# Tuning a nanobody against a Phytophthora NPP1-type protein

The target is an NPP1-type necrosis inducing-like protein from Phytophthora.

Target sequence: MLSLPHSTDAENSVVVFWDKANFAGNAVQVRRAFMGQTCYNDNVGKPSSITWKNLPTTGRFEGKSKIAFYSERSCKGIVKAWFTTGKDFPTNLALDGLNDNVKSFMLWQINEEPRVYQD

Starting nanobody, numbered sequentially along the chain: EVQLVESGGGLVKPGGSLRLSCAASGFTISDYMMAWFRQAPGKEREFVSAIFEDGNTYYVDSVKGRFTISRDNAKNSLYLQMNSLRAEDTAVYYCAAVEIPRGSRYPYRYWGQGTLVTVSS

A model of the two together, with the target as the first chain:
């Protein structure tokens, strides 16, 4: 084994928002060095499913982290969260009450009051 | 140039099995999310299964337990093992790859030409 592609750092973290269920259709990506307990208000279109890569995976939820998606900006409204380990992507946001209506998201690593990220 | 070439489709009786193959060229499949989609006559193309760069897999509920996606990085090939086939699995099956470029907000998807699977008595 001479060389393999690797995820190299936290700035390679990406969340991909797909406009159809099951990671189909068109997508928009948000690439950042995401910080825990920080609310992101990126314009992600009208997603129906979501995937991500290279998010932090450790935290206070059974030793893991979660990513939470919200129906309103500033991490308000209806919320549902998934473990970031890559095995539990939201495949159909309509089943979670969030279809076409994700306005903000947050990485949950600890159980404390969130802050809102302002670009 | 990116190419995806599916093979292995055919006619099979209900309850039977088929193994679809997708040979990739112009890129390394382990660097990309790879997926199978299918399109039945008169219907929209629908997701079947995906395998991610880290090897994690996903399946639509209607095929869970019957279909298995896998890849062989040495042959740069993607596979779909289809067991316990049903008439409703009849479709053209397409291989797909998703690129997530660093310099664009927009991932893109490459498609193969498809291979026909017919499940009939």
């Amino acid at each position: 084994m001479l060389s393999l592609p690797h995820s190299t750092d936290a700035e390679n973290s990406v969340v991909v928002f797909w406009d159809k269920a099951n990671f189909a259709g068109n997508a928009v990506q948000v690439r950042r060095a995401f910080m825990g307990q920080t609310c992101y208000n990126d314009n992600v279109g009208k997603p129906s499913s979501i995937t991500w890569k290279n998010l932090p995976t450790t935290g206070r939820f059974e030793g893991k982290s979660k990513i939470a998606f919200y129906s309103e900006r500033s991490c308000k409204g209806i919320v549902k969260a998934w473990f970031t380990t890559g095995k539990d992507f939201p495949t159909n946001l309509a089943l979670d009450g969030l279809n076409d209506n994700v306005k903000s998201f947050m990485l949950w690593q600890i159980n404390e009051e969130p802050r809102v990220y302002q670009d | 140039e990116v190419q995806l070439v599916e093979s292995g489709g055919g006619l099979v009786k209900p309850g039977g099995s088929l193994r679809l193959s997708c040979a990739a060229s112009g890129f390394t499949i382990s660097d990309y999310m790879m997926a199978w989609f299918r399109q039945a006559p008169g219907k929209e193309r629908e997701f079947v299964s995906a395998i991610f760069e880290d090897g994690n897999t996903y399946y639509v509920d209607s095929v869970k337990g019957r279909f298995t996606i896998s890849r062989d990085n040495a042959k740069n090939s993607l596979y779909l093992q289809m067991n316990s086939l049903r008439a409703e699995d009849t479709a053209v099956y397409y291989c797909a790859a998703v690129e997530i470029p660093r310099g664009s907000r927009y991932p893109y998807r490459y498609w193969g030409q498809g291979t026909l699977v017919t499940v009939s008595s």

All structures and binding effects described here are computed predictions, not laboratory measurements.

## 1. What does Y58W do in CDR2?

Computed binding goes down. The binder's Tyr58 rests against target Phe23, Lys87, Phe89 and Thr91 and hydrogen-bonds to the backbone from Lys87 to Phe89. With tryptophan, the nanobody cannot be placed reliably, perhaps because the larger ring fits poorly against this loop. The starting design remains the running best.

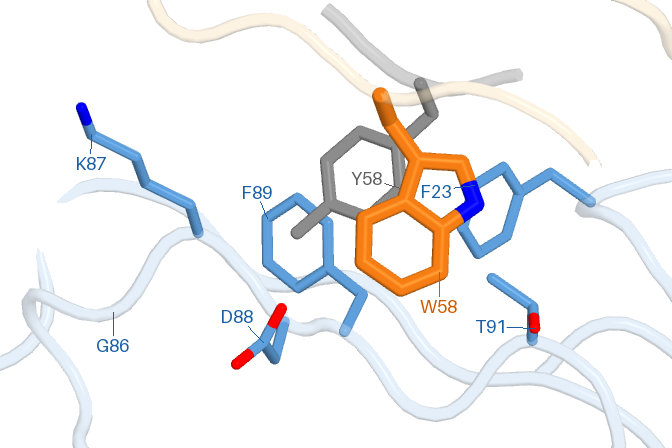
Y58W, with the old side chain in gray, the new one in orange, and target residues including Phe23, Lys87 and Phe89 in blue. The close-ups each come from a single predicted structure, whose polar contacts are dashed; the description keeps to bonds found in a majority of the models.

## 2. How does the shorter acid of E53D fare?

It gives a predicted loss and is dropped. Glu53 in CDR2 forms a salt bridge with target Lys53. Aspartate keeps the charge and may simply lack the reach, although the variant's modelled position is too uncertain to confirm that.

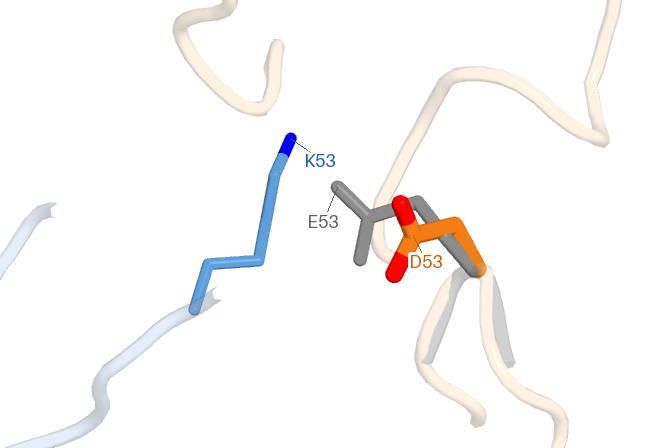
E53D laid onto the earlier design's pose, beside target Lys53.

## 3. What happens when Y58H and P107V come together?

The predicted gain is large, and the pair becomes the running best. In CDR3, Pro107 touched target Ala27 and Gln29. Val107 also reaches target Val16 and Trp18 and makes a backbone-to-backbone hydrogen bond with Ala27. Valine suits an extended strand and has the backbone NH that proline lacks, which plausibly helps here.

The binder's His58 keeps only target Phe23 from tyrosine's contacts. Elsewhere, binder Ile100 picks up target Val16 and binder Tyr106 bonds to target Gln29, while framework Phe37 loses target Ala24. The contacts point toward valine, but neither mutation is tested alone.

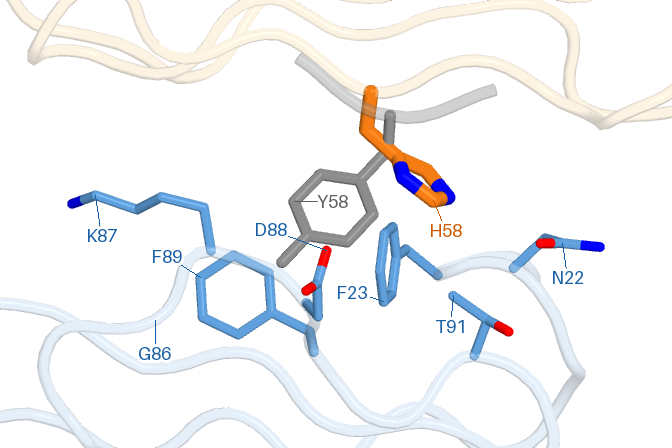
Y58H with target residues including Phe23, Lys87 and Phe89.

## 4. Does Y108K make a difference?

Yes, computed binding goes up, and Y108K joins the running best. Neither tyrosine nor lysine at this CDR3 position keeps a consistent contact with the target, so the contacts leave the gain unexplained.

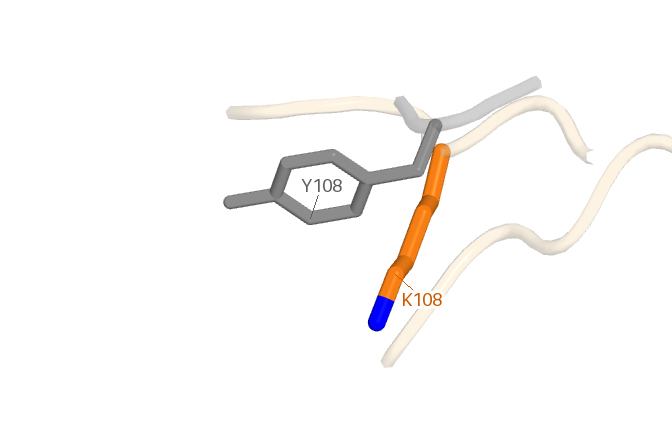
Y108K, with no target residue close enough to be drawn.

## 5. What comes of S104Q with R109D?

A large predicted loss follows, with no dependable model of the complex, and both are discarded. In CDR3, Ser104 bonds through its backbone to target Gln29, while Arg109 lies against target Trp18 and hydrogen-bonds to the backbone of Phe23 and Gly25. A short, negative aspartate cannot donate such bonds, making it the likelier cause, though S104Q may contribute.

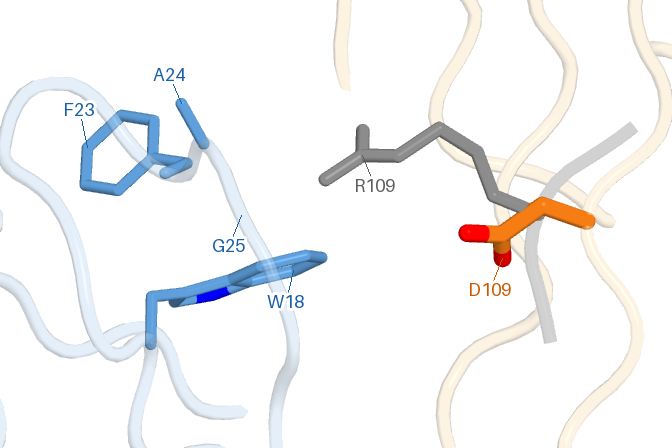
R109D laid onto the earlier design's pose, near target Trp18, Phe23 and Gly25.

## 6. How does the interface respond to Y106H?

Computed binding holds about level, and the running best keeps Tyr106. Histidine preserves this CDR3 position's backbone hydrogen bond to target Gln29 and adds a bond to the backbone of target Ala27. An extra hydrogen bond need not bring a gain, since it often replaces one made with water.

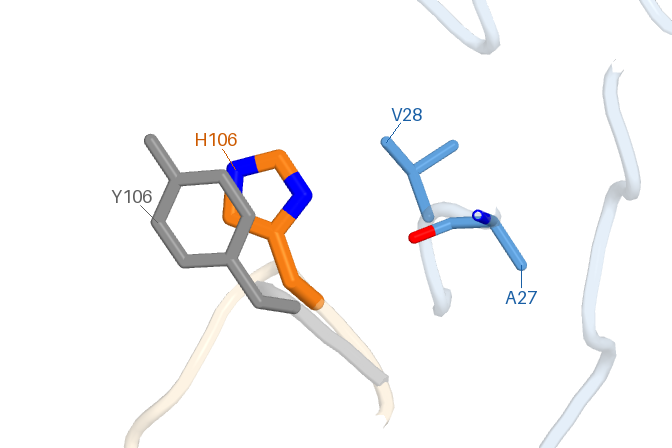
Y106H beside target Ala27 and Val28.

## 7. What if R105P and R109K replace two CDR3 arginines?

Computed binding falls, so both arginines stay. Pro105 retains the backbone pairing with target Gln29 but gives up arginine's contact with target Val28 and its bond to the Asn43 backbone. Lys109 still leans on target Trp18 but no longer bonds to the Phe23 and Gly25 backbone. Charge alone may not substitute for arginine's branched hydrogen-bonding tip, though either mutation could be responsible.

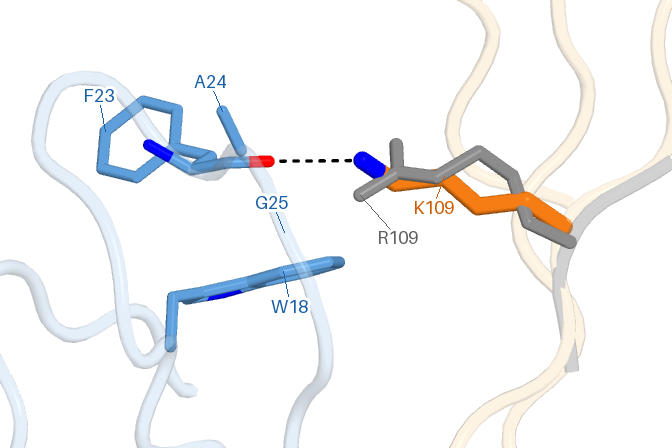
R109K with target Trp18, Phe23, Ala24 and Gly25.

## 8. Where does P101Q lead?

It leads to a predicted loss and is set aside. Both proline and glutamine bond through their backbone to target Gln29, so the contacts offer no explanation. One possibility is that proline's rigid ring holds CDR3 in a useful shape.

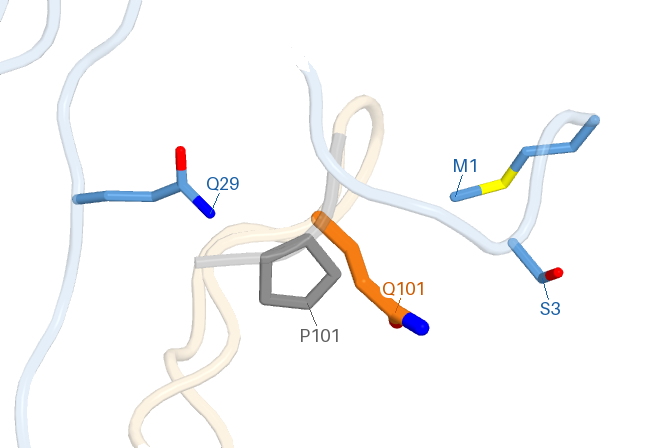
P101Q near target Met1, Ser3 and Gln29.

## 9. How do N56L and V107F work out?

Computed binding drops sharply, no convincing bound arrangement emerges, and neither is kept. Leucine lacks the amide with which binder Asn56 bonds to the backbone of target Gly86. Phenylalanine may be too bulky where binder Val107 nestles against target Val16, Trp18 and Ala27. This round cannot separate the two effects.

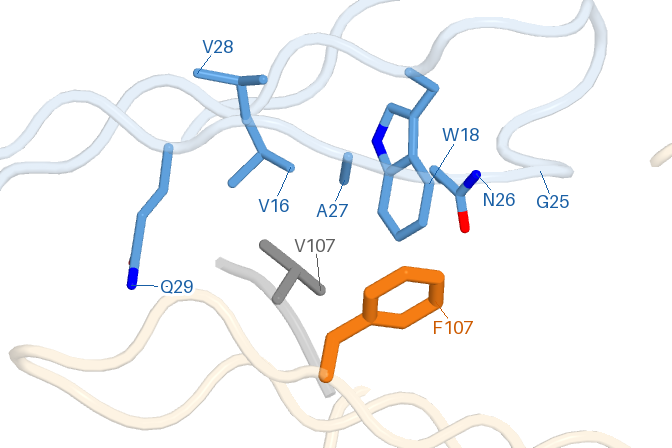
V107F among target residues including Val16, Trp18 and Ala27.

## 10. What follows when E53Q and R102T remove two charges?

The result is a predicted loss, and the running best stands. The binder's Gln53 still touches target Lys53, but without the salt bridge. In CDR3, Thr102 rests on target Arg31 and removes a close pairing of positive charges, yet forfeits arginine's hydrogen bonds to target Glu11 and Asn12. Binder Tyr106 also loses its bond to target Gln29. Together, these costs seem to outweigh any relief from repulsion.

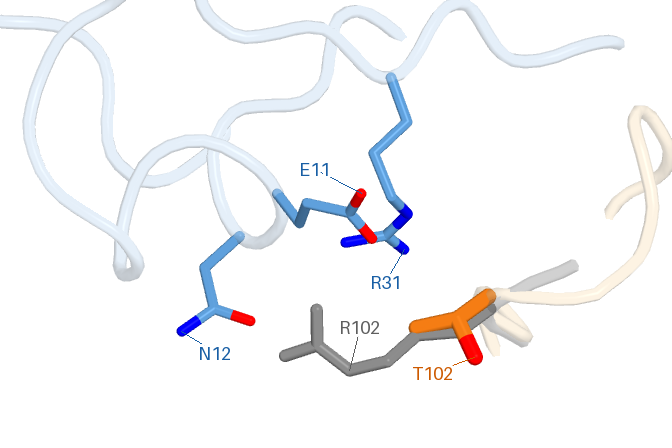
R102T with target Glu11, Asn12 and Arg31.

## 11. What is the effect of V98Y plus P101E?

This CDR3 pair brings a large predicted loss and is rejected. Tyr98 keeps valine's contact with target Trp18 and adds a bond to the Phe23 backbone, while Glu101 retains the backbone bond to target Gln29. However, binder Ile100 loses its hold on target Val16 and Arg31, and binder Glu53 sits less snugly against target Lys53. Either mutation may shift the loop, and losing Pro101 was already costly in round 8.

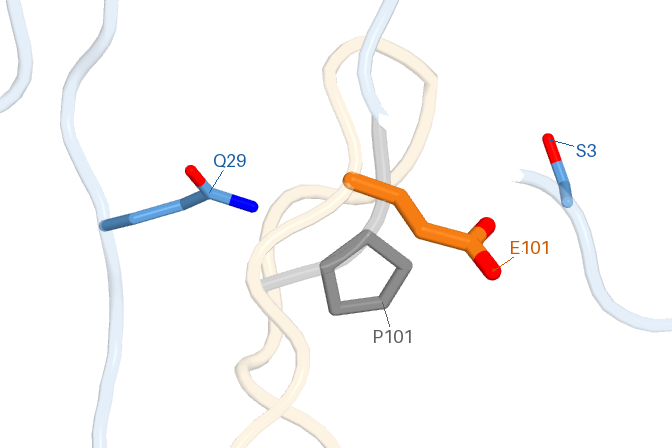
P101E near target Ser3 and Gln29.

## 12. Does Y106M change anything?

Computed binding is essentially unchanged, so tyrosine stays. The binder's Met106 trades the backbone hydrogen bond to target Gln29 for contact with target Val28. Together with the histidine result, this suggests that the position tolerates quite different side chains.

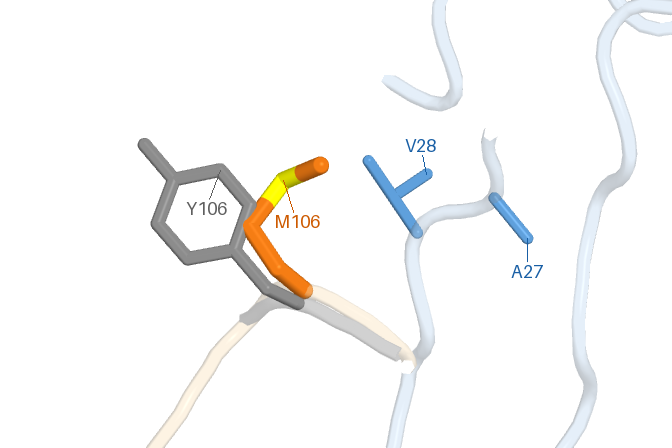
Y106M alongside target Ala27 and Val28.

## 13. What does I100K do in CDR3?

It sends computed binding far down and is abandoned. The binder's Ile100 covers target Val14, Val16 and Gln29, and its backbone bonds to target Arg31. The lysine variant has no well-defined placement, probably because it puts a positive charge on a hydrophobic patch near that arginine.

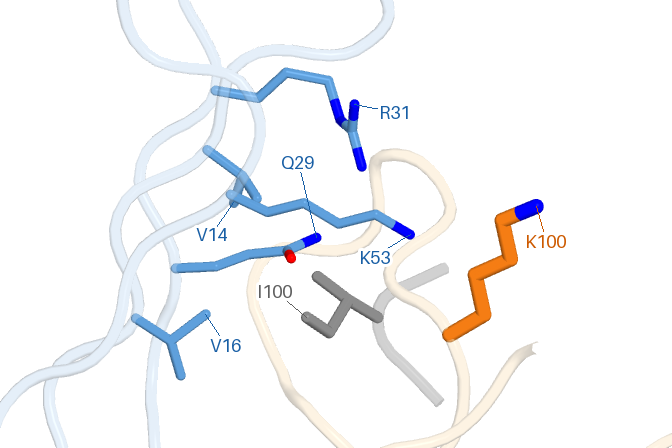
I100K with target Val14, Val16, Gln29, Arg31 and Lys53.

## 14. How does N56S compare?

It comes out about even in predicted binding, and Asn56 is retained. The binder's Ser56 loses the hydrogen bond to the backbone of target Gly86 and touches target Lys87 instead. That bond looks dispensable, so its absence alone is unlikely to explain round 9.

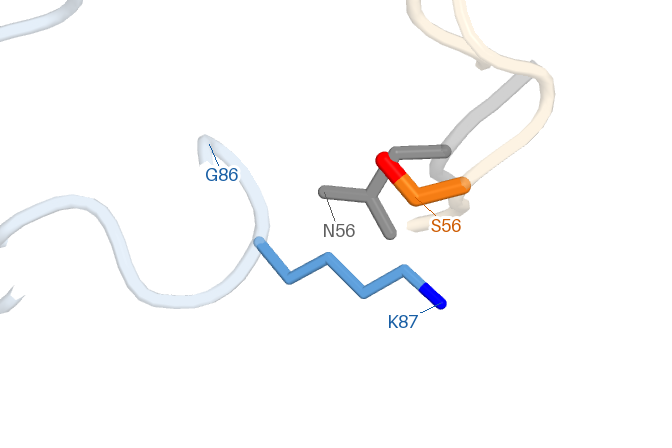
N56S beside target Gly86 and Lys87.

## 15. What happens when F52M swaps a ring for a flexible chain?

Computed binding rises, and F52M enters the running best. In CDR2, Phe52 contacted target Phe23, Thr51 and Phe89, whereas Met52 meets only Phe89.

Its neighbors also rearrange. Binder Asn56 gains a bond to the backbone of target Thr85 and settles against Gly86. Binder His58 leaves target Phe23 and Thr91 and bonds to the Gly86 backbone, while binder Glu53 loses packing against target Lys53. Methionine's flexibility may let CDR2 fit the target loop more closely.

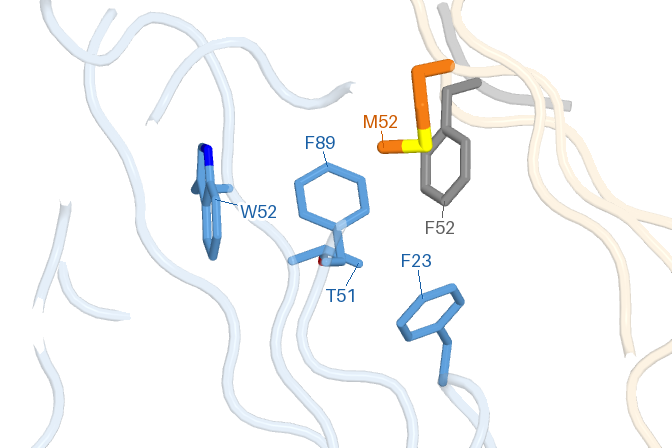
F52M with target Phe23, Thr51, Trp52 and Phe89.

## 16. How do V98E and Y106W fare together?

They produce a large predicted loss, leave the binding geometry unresolved, and are not kept. Glutamate puts a charge where binder Val98 meets the ring of target Trp18. Because binder position 106 accepted histidine and methionine, V98E is the stronger suspect, but bulky tryptophan near target Val28 could also interfere.

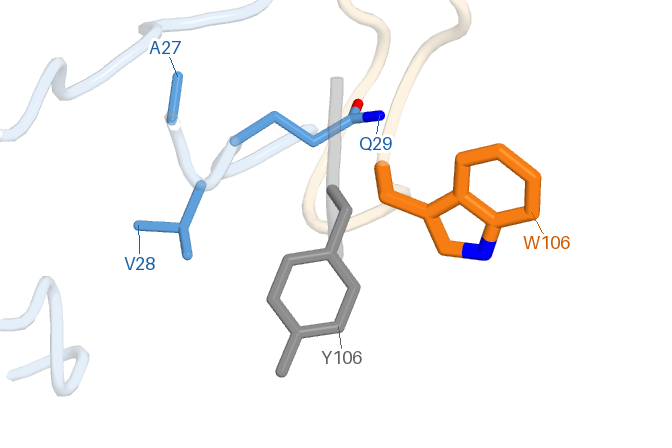
Y106W laid onto the earlier design's pose, by target Ala27, Val28 and Gln29.

## What does this target want from a binder?

The best design overall carries F52M, Y58H, P107V and Y108K, with a large predicted gain over the start and a confidently modelled interface.

Final sequence: EVQLVESGGGLVKPGGSLRLSCAASGFTISDYMMAWFRQAPGKEREFVSAIMEDGNTHYVDSVKGRFTISRDNAKNSLYLQMNSLRAEDTAVYYCAAVEIPRGSRYVKRYWGQGTLVTVSS

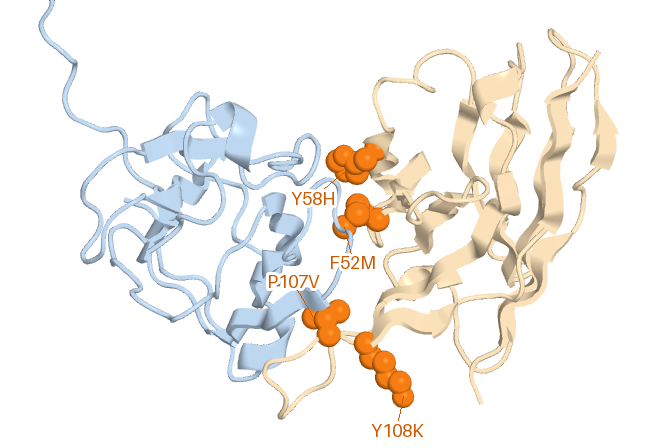
The final complex, with the target in pale blue, the binder in pale orange, and side chains that differ from the start as orange spheres.

The predictions favor a CDR3 whose backbone pairs with the target strand from Ala27 to Gln29, while aliphatic side chains cover target Val14, Val16 and Trp18. Binder Val98, Ile100 and Val107 supply that cover, and Pro101 may hold the loop's shape. Arginines at binder positions 105 and 109 reach the target backbone. Position 106 is more forgiving, and lysine is preferred over tyrosine at 108 for reasons the contacts do not reveal.

In CDR2, the predictions favor glutamate at 53 to reach target Lys53, and methionine over phenylalanine at 52. Modestly sized polar residues, asparagine or serine at 56 and histidine at 58, suit the target loop from Thr85 to Phe89, although histidine's own contribution is untested.

The clearest things to avoid in the binder are lysine at 100, tryptophan at 58, a shorter acid at 53 and replacing Pro101. Paired mutations also caution, less firmly, against charge or bulk at 98, a large ring at 107 and giving up the arginines at 102, 105 and 109.